Redesigning a minibinder for a fungal dienelactone hydrolase domain

The target is a dienelactone hydrolase domain-containing protein from leotiomyceta.

Target sequence: MQQEWDGFTTVVGYCTYQPARLKVAPVGYCFGAKYVVRSLGDGSIDAGYIAHPAAIEKSELEAVKGPLAIAAAEVDTIFPTNLRHDSEALLQKLGTPWQLNVYAGVTHGFAVRCDLSDKRQKYAKESAFLLALQWFEEHVGA

Starting minibinder: MMEETIERVLRRLQEEFAGDPRARRVAEAIVAMFYDPEEAKDPDEDLDEEDHKLFNMMMFLFMRQALIELRRERRRQ

Every structure here is a computed model, and every binding outcome is a prediction from those models, not a measurement.

The first round pairs Gln65→Glu with Leu67→Arg in the binder's third helix. Gln65 rests against target Trp5 and Phe8, and Leu67 against target Leu133, Glu137 and Ala142. Predicted binding is improved, and this becomes the working design. In a shifted pose, Glu65 makes no lasting contact, while Arg67 keeps Leu133, forms a salt bridge with Glu137 and hydrogen-bonds to the Ala142 backbone. A long side chain with a charged tip plausibly suits this partly greasy, partly acidic spot, though the two mutations are not separated.

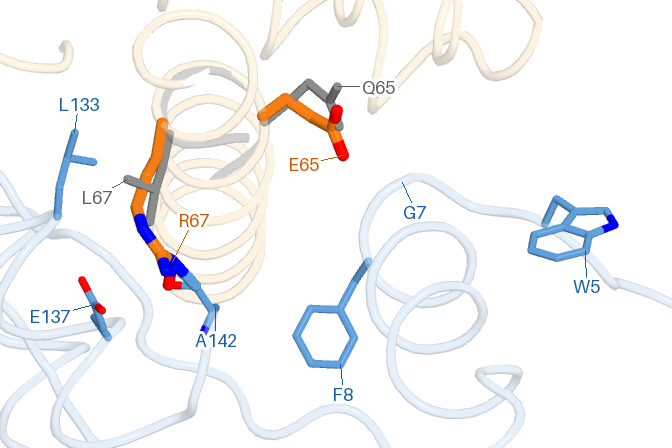
Leu67→Arg and Gln65→Glu with target Trp5, Phe8, Leu133, Glu137 and Ala142, showing old side chains in gray, new ones in orange and target residues in blue. Each close-up shows one of several predicted models, with close polar atoms joined by dashes; a bond that most other predictions lack is treated as absent in the text.

Next come Asp20→Ser, at a loop residue lying on target Trp5, and Met57→Gln, where the methionine touches target Val11, Val24 and Pro26. The pair ranks far worse and is dropped. The binder moves, Ser20 loses contact, and Gln57 meets only target Cys15. An amide may be a poor match for that nonpolar patch, but the loop change could also matter.

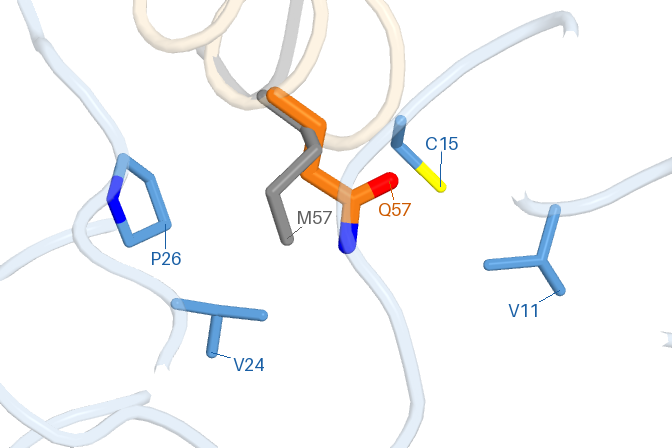
Met57→Gln beside target Val11, Cys15, Val24 and Pro26.

Lys53→Trp and Phe62→Tyr alter residues that contact target Phe8 and Phe129, respectively. They are expected to hurt and are not kept. Tyr62 stays on Phe129, and Trp53 reaches target Gln18, Lys23 and the Val24 backbone. The pose shifts, however, and binder Met2 and Glu3 lose packing in the first helix, which may outweigh the tryptophan's gains.

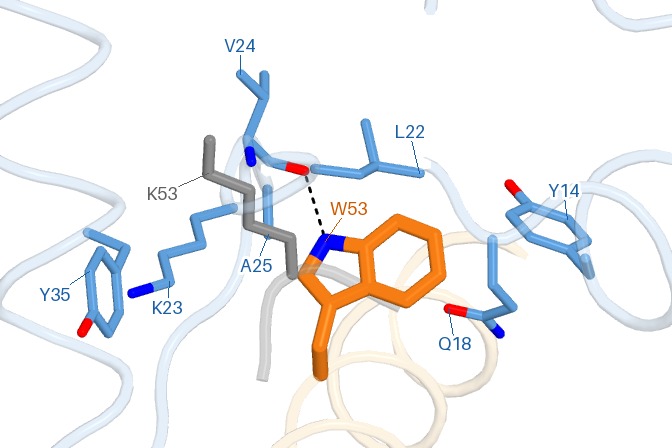
Lys53→Trp with target Gln18, Lys23, Val24 and their neighbors.

The following round tests Glu49→Lys and Asn56→Lys. Glu49 lies against target Tyr35 and pairs with Arg38. Asn56 nestles against target Val27 and Val36 and hydrogen-bonds to the backbones of Val27 and Gly32. The variant comes out far behind in the prediction and is discarded. No reliable pose emerges, so the explanation is only chemical inference: Lys49 would face a like charge, and Lys56 would be long and charged for so snug a site.

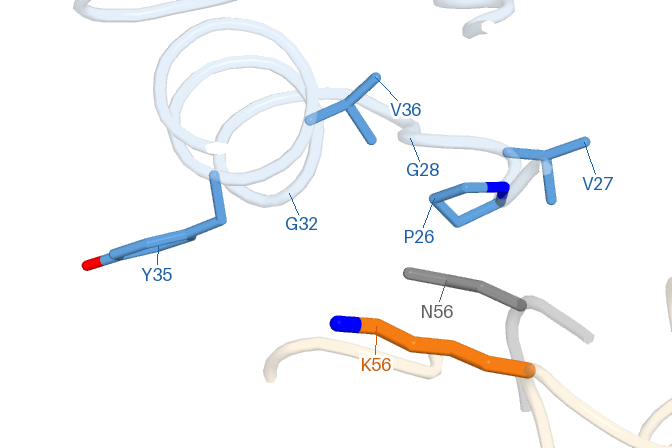
Asn56→Lys at the site formed by target Val27, Gly32, Tyr35 and Val36.

Glu38→Asp shortens a loop residue that grazes target Arg113, and Arg64→Leu replaces one resting on target Ala142. This combination ranks better and becomes the working design. Asp38 has no steady partner, but Leu64 adds target Phe136 while keeping Ala142. Nearby, binder Pro37 settles on Arg113 as binder Asp36 gives up a hydrogen bond to it. Leucine against an aromatic ring is an appealing explanation, although the loop rearrangement may contribute.

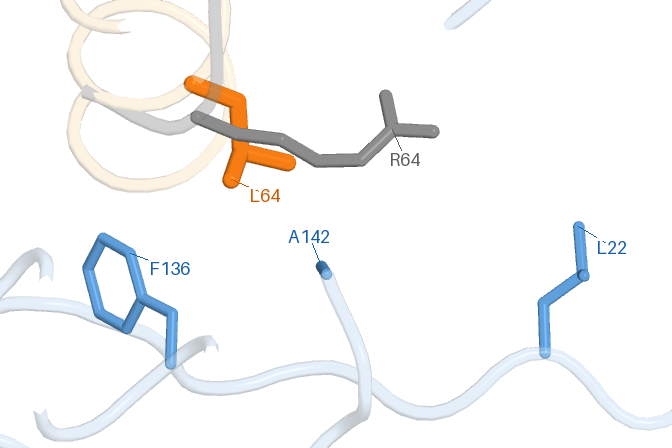
Arg64→Leu with target Leu22, Phe136 and Ala142.

Arg12→Asn and Leu13→Glu change first-helix residues that now have no stable contact with the target. Predicted binding is sharply reduced, and both are rejected. The replacements make no steady contact either, but the pose changes and binder Glu3 loses its salt bridge to target Lys125. The effect looks indirect, perhaps because Leu13 helps hold the binder's helices together.

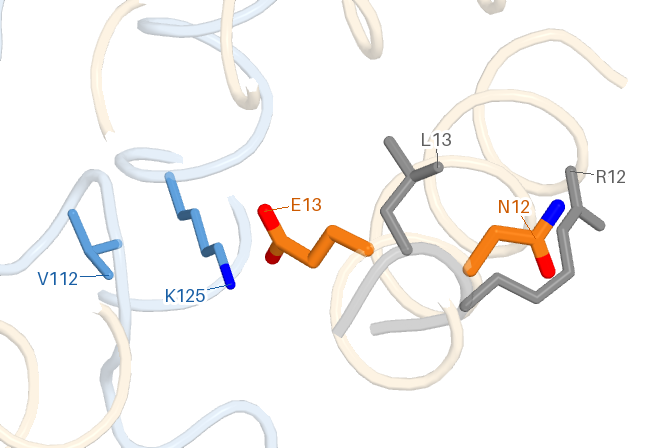
Leu13→Glu and Arg12→Asn with target Val112 and Lys125, the old binder overlaid on the new pose.

In the next round, Phe17→His replaces a ring touching target Val11, and Ile30→Phe enlarges a second-helix residue with no regular target contact. The two are predicted to impair binding greatly and are set aside. His17 only brushes target Asp6 and Gly7, Phe30 finds no partner, and binder Met2 and Glu3 lose packing as the pose shifts. Either the lost Val11 contact or crowding within the binder could be responsible.

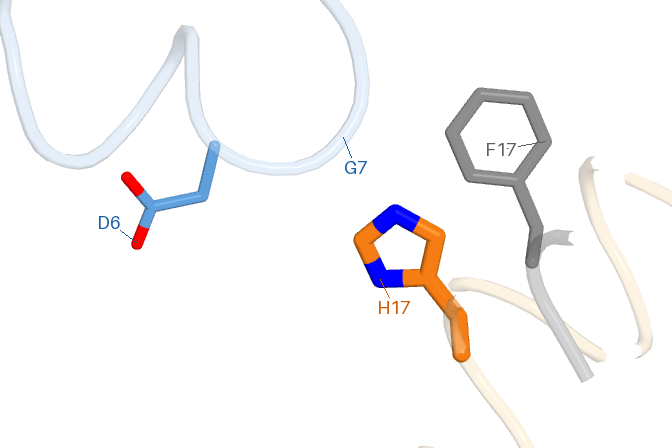
Phe17→His near target Asp6 and Gly7, with the old binder superimposed on the new pose.

Met57→Leu is tried with Leu61→Arg. Met57 now sits on target Cys15, Val24 and Pro26, and Leu61 on target Val11. Predicted binding is essentially unchanged, so the working design stands. Leu57 contacts target Phe8 and Val24, while Arg61 merely skims the stretch from target Gly7 to Val11. Position 57 seems to accept another hydrophobic residue, and close packing at 61 appears dispensable in this pairing.

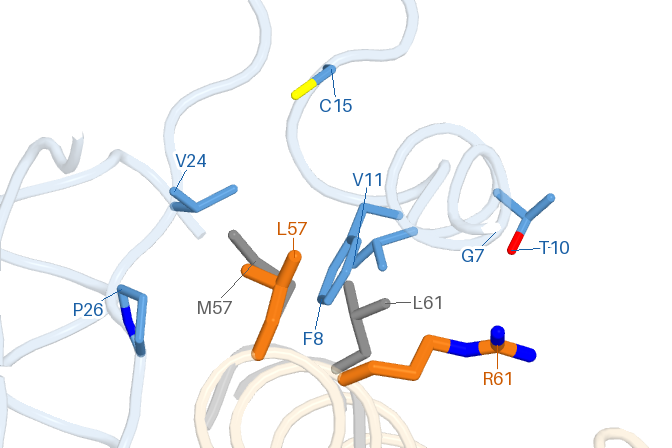
Met57→Leu and Leu61→Arg with target Phe8, Val11, Cys15, Val24 and Pro26.

Ile30→Phe returns, this time with Met63→Phe. Ile30 has no target partner, whereas Met63 fits among target Val27, Phe129, Ala132 and Phe136. The result ranks much worse and is abandoned. Phe63 keeps those neighbors and adds target Tyr29, Tyr49 and Leu133, yet the binder shifts and its Met2 loses its contacts. A rigid ring may be too bulky for this pocket. Phe30, still without a target contact, has now appeared in two poor variants, so it is equally suspect.

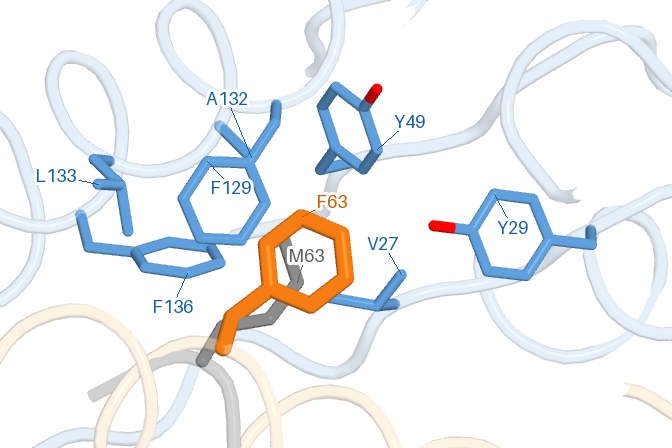
Met63→Phe among target Val27, Tyr29, Phe129, Ala132 and Phe136.

Another round introduces two glutamines, Leu13→Gln and Met59→Gln. Leu13 lies clear of the target, and Met59 leans on target Val27 and Tyr29. Predicted binding is reduced, and neither is retained. Gln13 remains out of contact, while Gln59 preserves both neighbors and adds a hydrogen bond to the Val27 backbone. That bond may not repay the cost of burying an amide, or a polar residue at 13 may again unsettle the binder.

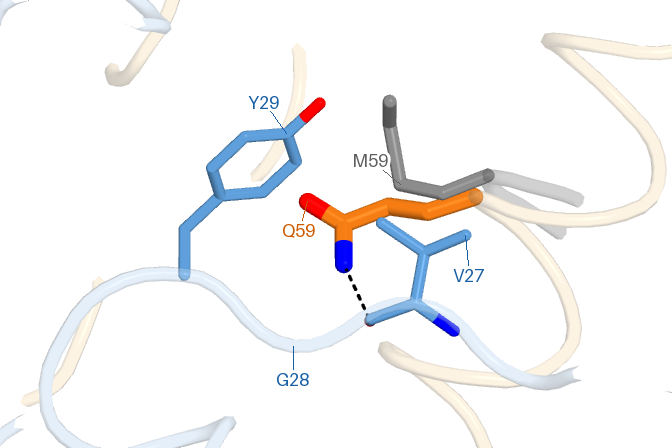
Met59→Gln against target Val27, Gly28 and Tyr29.

Phe17→Tyr adds a hydroxyl to the ring on target Val11, and Phe60→Gly removes one lodged among target Val24, Ala25, Phe136 and Val140. Together they are expected to hurt badly, and they go no further. Tyr17 keeps Val11 in the altered pose, but Gly60 scarcely reaches target Ala25 and Val27. The likely cause is an emptied hydrophobic pocket, compounded by glycine's tendency to weaken a helix.

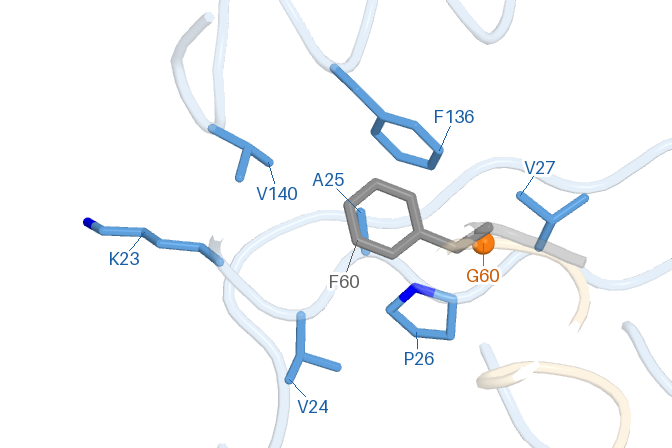
Phe60→Gly with target Val24, Ala25, Val27, Phe136 and Val140.

Phe17→Tyr is then combined with Met57→Phe, changing the residues that touch target Val11 and target Cys15, Val24 and Pro26, respectively. The variant ranks about level with the working design, which stays in place. Tyr17 lets go of Val11, and Phe57 holds only Val24. This tolerance points to Gly60 as the main problem in the previous round. It also suggests that losing Val11 does not by itself explain the His17 result.

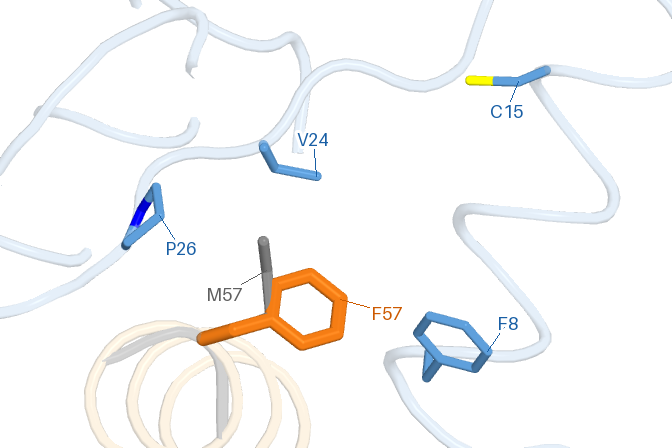
Met57→Phe near target Phe8, Cys15, Val24 and Pro26.

Phe34→Leu and Arg67→His come next. Phe34 packs against target Tyr29 and Val112, while Arg67 lies along target Leu133 and hydrogen-bonds to the Ala142 backbone. The pair falls far behind in the prediction and is not adopted. Leu34 loses contact, His67 touches Leu133 and target Glu137 without the backbone bond, and the binder repositions. Both replacements may simply lack the reach of the originals.

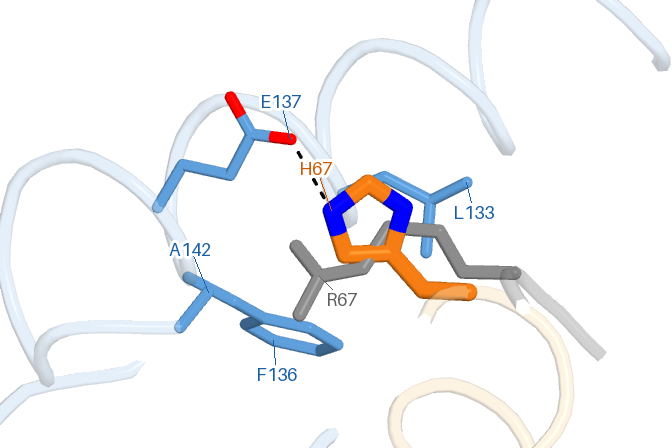
Arg67→His with target Leu133, Phe136, Glu137 and Ala142.

The same positions are tested with Phe34→Val and Arg67→Val, replacing the ring on target Tyr29 and Val112 and the arginine bonded to target Ala142. This too ranks far worse and is dropped. The pose shifts, leaving Val34 just grazing target Lys125 and Val67 against target Leu133 and Glu137. The pattern again suggests that shorter side chains cannot hold these sites, but does not reveal which matters more.

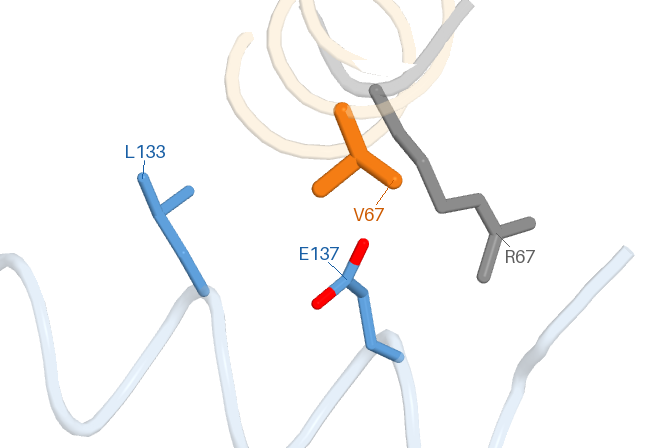
Arg67→Val beside target Leu133 and Glu137, with the old binder laid over the new pose.

Glu3→Leu and Ile6→Met modify the start of the first helix. Glu3 touches target Leu116 and forms a salt bridge with Lys125, close to the like-charged Glu126, while Ile6 rests on target Phe129. The prediction shows little change, and the working design is kept. Leu3 contacts Leu116, Lys125 and Glu126, and Met6 stays on Phe129. Losing the salt bridge may be offset by added packing and relief from repulsion.

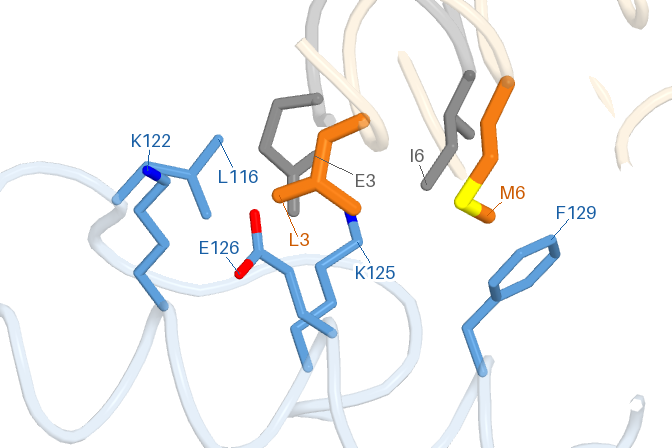
Glu3→Leu and Ile6→Met with target Leu116, Lys125, Glu126 and Phe129.

Phe34→Met is paired with His52→Phe. Phe34 sits on target Tyr29 and Val112, and His52 against target Phe31, Gly32 and Tyr35. These mutations are predicted to impair binding severely and are rejected. The model gives no dependable pose, so contacts cannot explain the result. Every variant lacking Phe34 has fared badly, which suggests that its ring matters, although each also carried a second mutation.

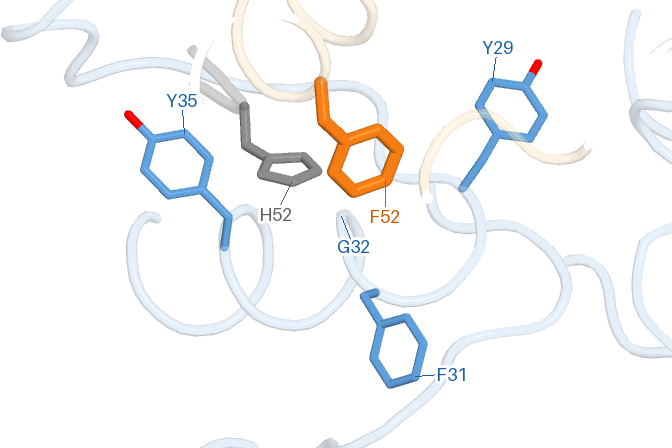
His52→Phe at the site bordered by target Tyr29, Phe31, Gly32 and Tyr35.

The best design overall carries Glu38→Asp, Arg64→Leu, Gln65→Glu and Leu67→Arg. It ranks far better than the starting minibinder, and its interface is modeled with confidence.

Final sequence: MMEETIERVLRRLQEEFAGDPRARRVAEAIVAMFYDPDEAKDPDEDLDEEDHKLFNMMMFLFMLEARIELRRERRRQ

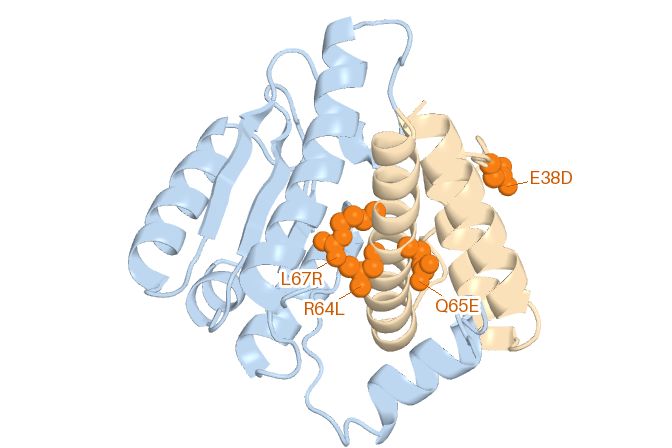
The final complex, with the target in pale blue, the binder in pale orange and side chains that differ from the start as orange spheres.

The predictions favor a binder whose third helix lays hydrophobic side chains on the target surface around Val24, Val27, Phe129 and Phe136. On the binder, that means a large ring at 60, methionine at 59 and 63, leucine at 64, and methionine, leucine or phenylalanine at 57. Phe34 in the second helix adds an aromatic contact with target Tyr29 and Val112. The favored polar residues have specific partners: binder Glu49 with target Arg38, Asn56 with the target backbone, His52 beside target Phe31 and Tyr35, and Arg67 reaching the target's terminal Ala142. Binder positions 3, 6, 17 and 61 show some latitude.

The predictions disfavor glycine at binder position 60, lysines at 49 and 56, glutamine at 57 or 59, and shorter residues at 34 and 67. They also weigh against extra bulk at 30, 53 or 63 and polar replacements for Leu13, even though positions 13 and 30 make no steady target contact. Because mutations always came in pairs, these individual preferences remain inferences. Added contacts alone are a poor guide, since several variants that gain them also dislodge the binder's first helix and rank worse.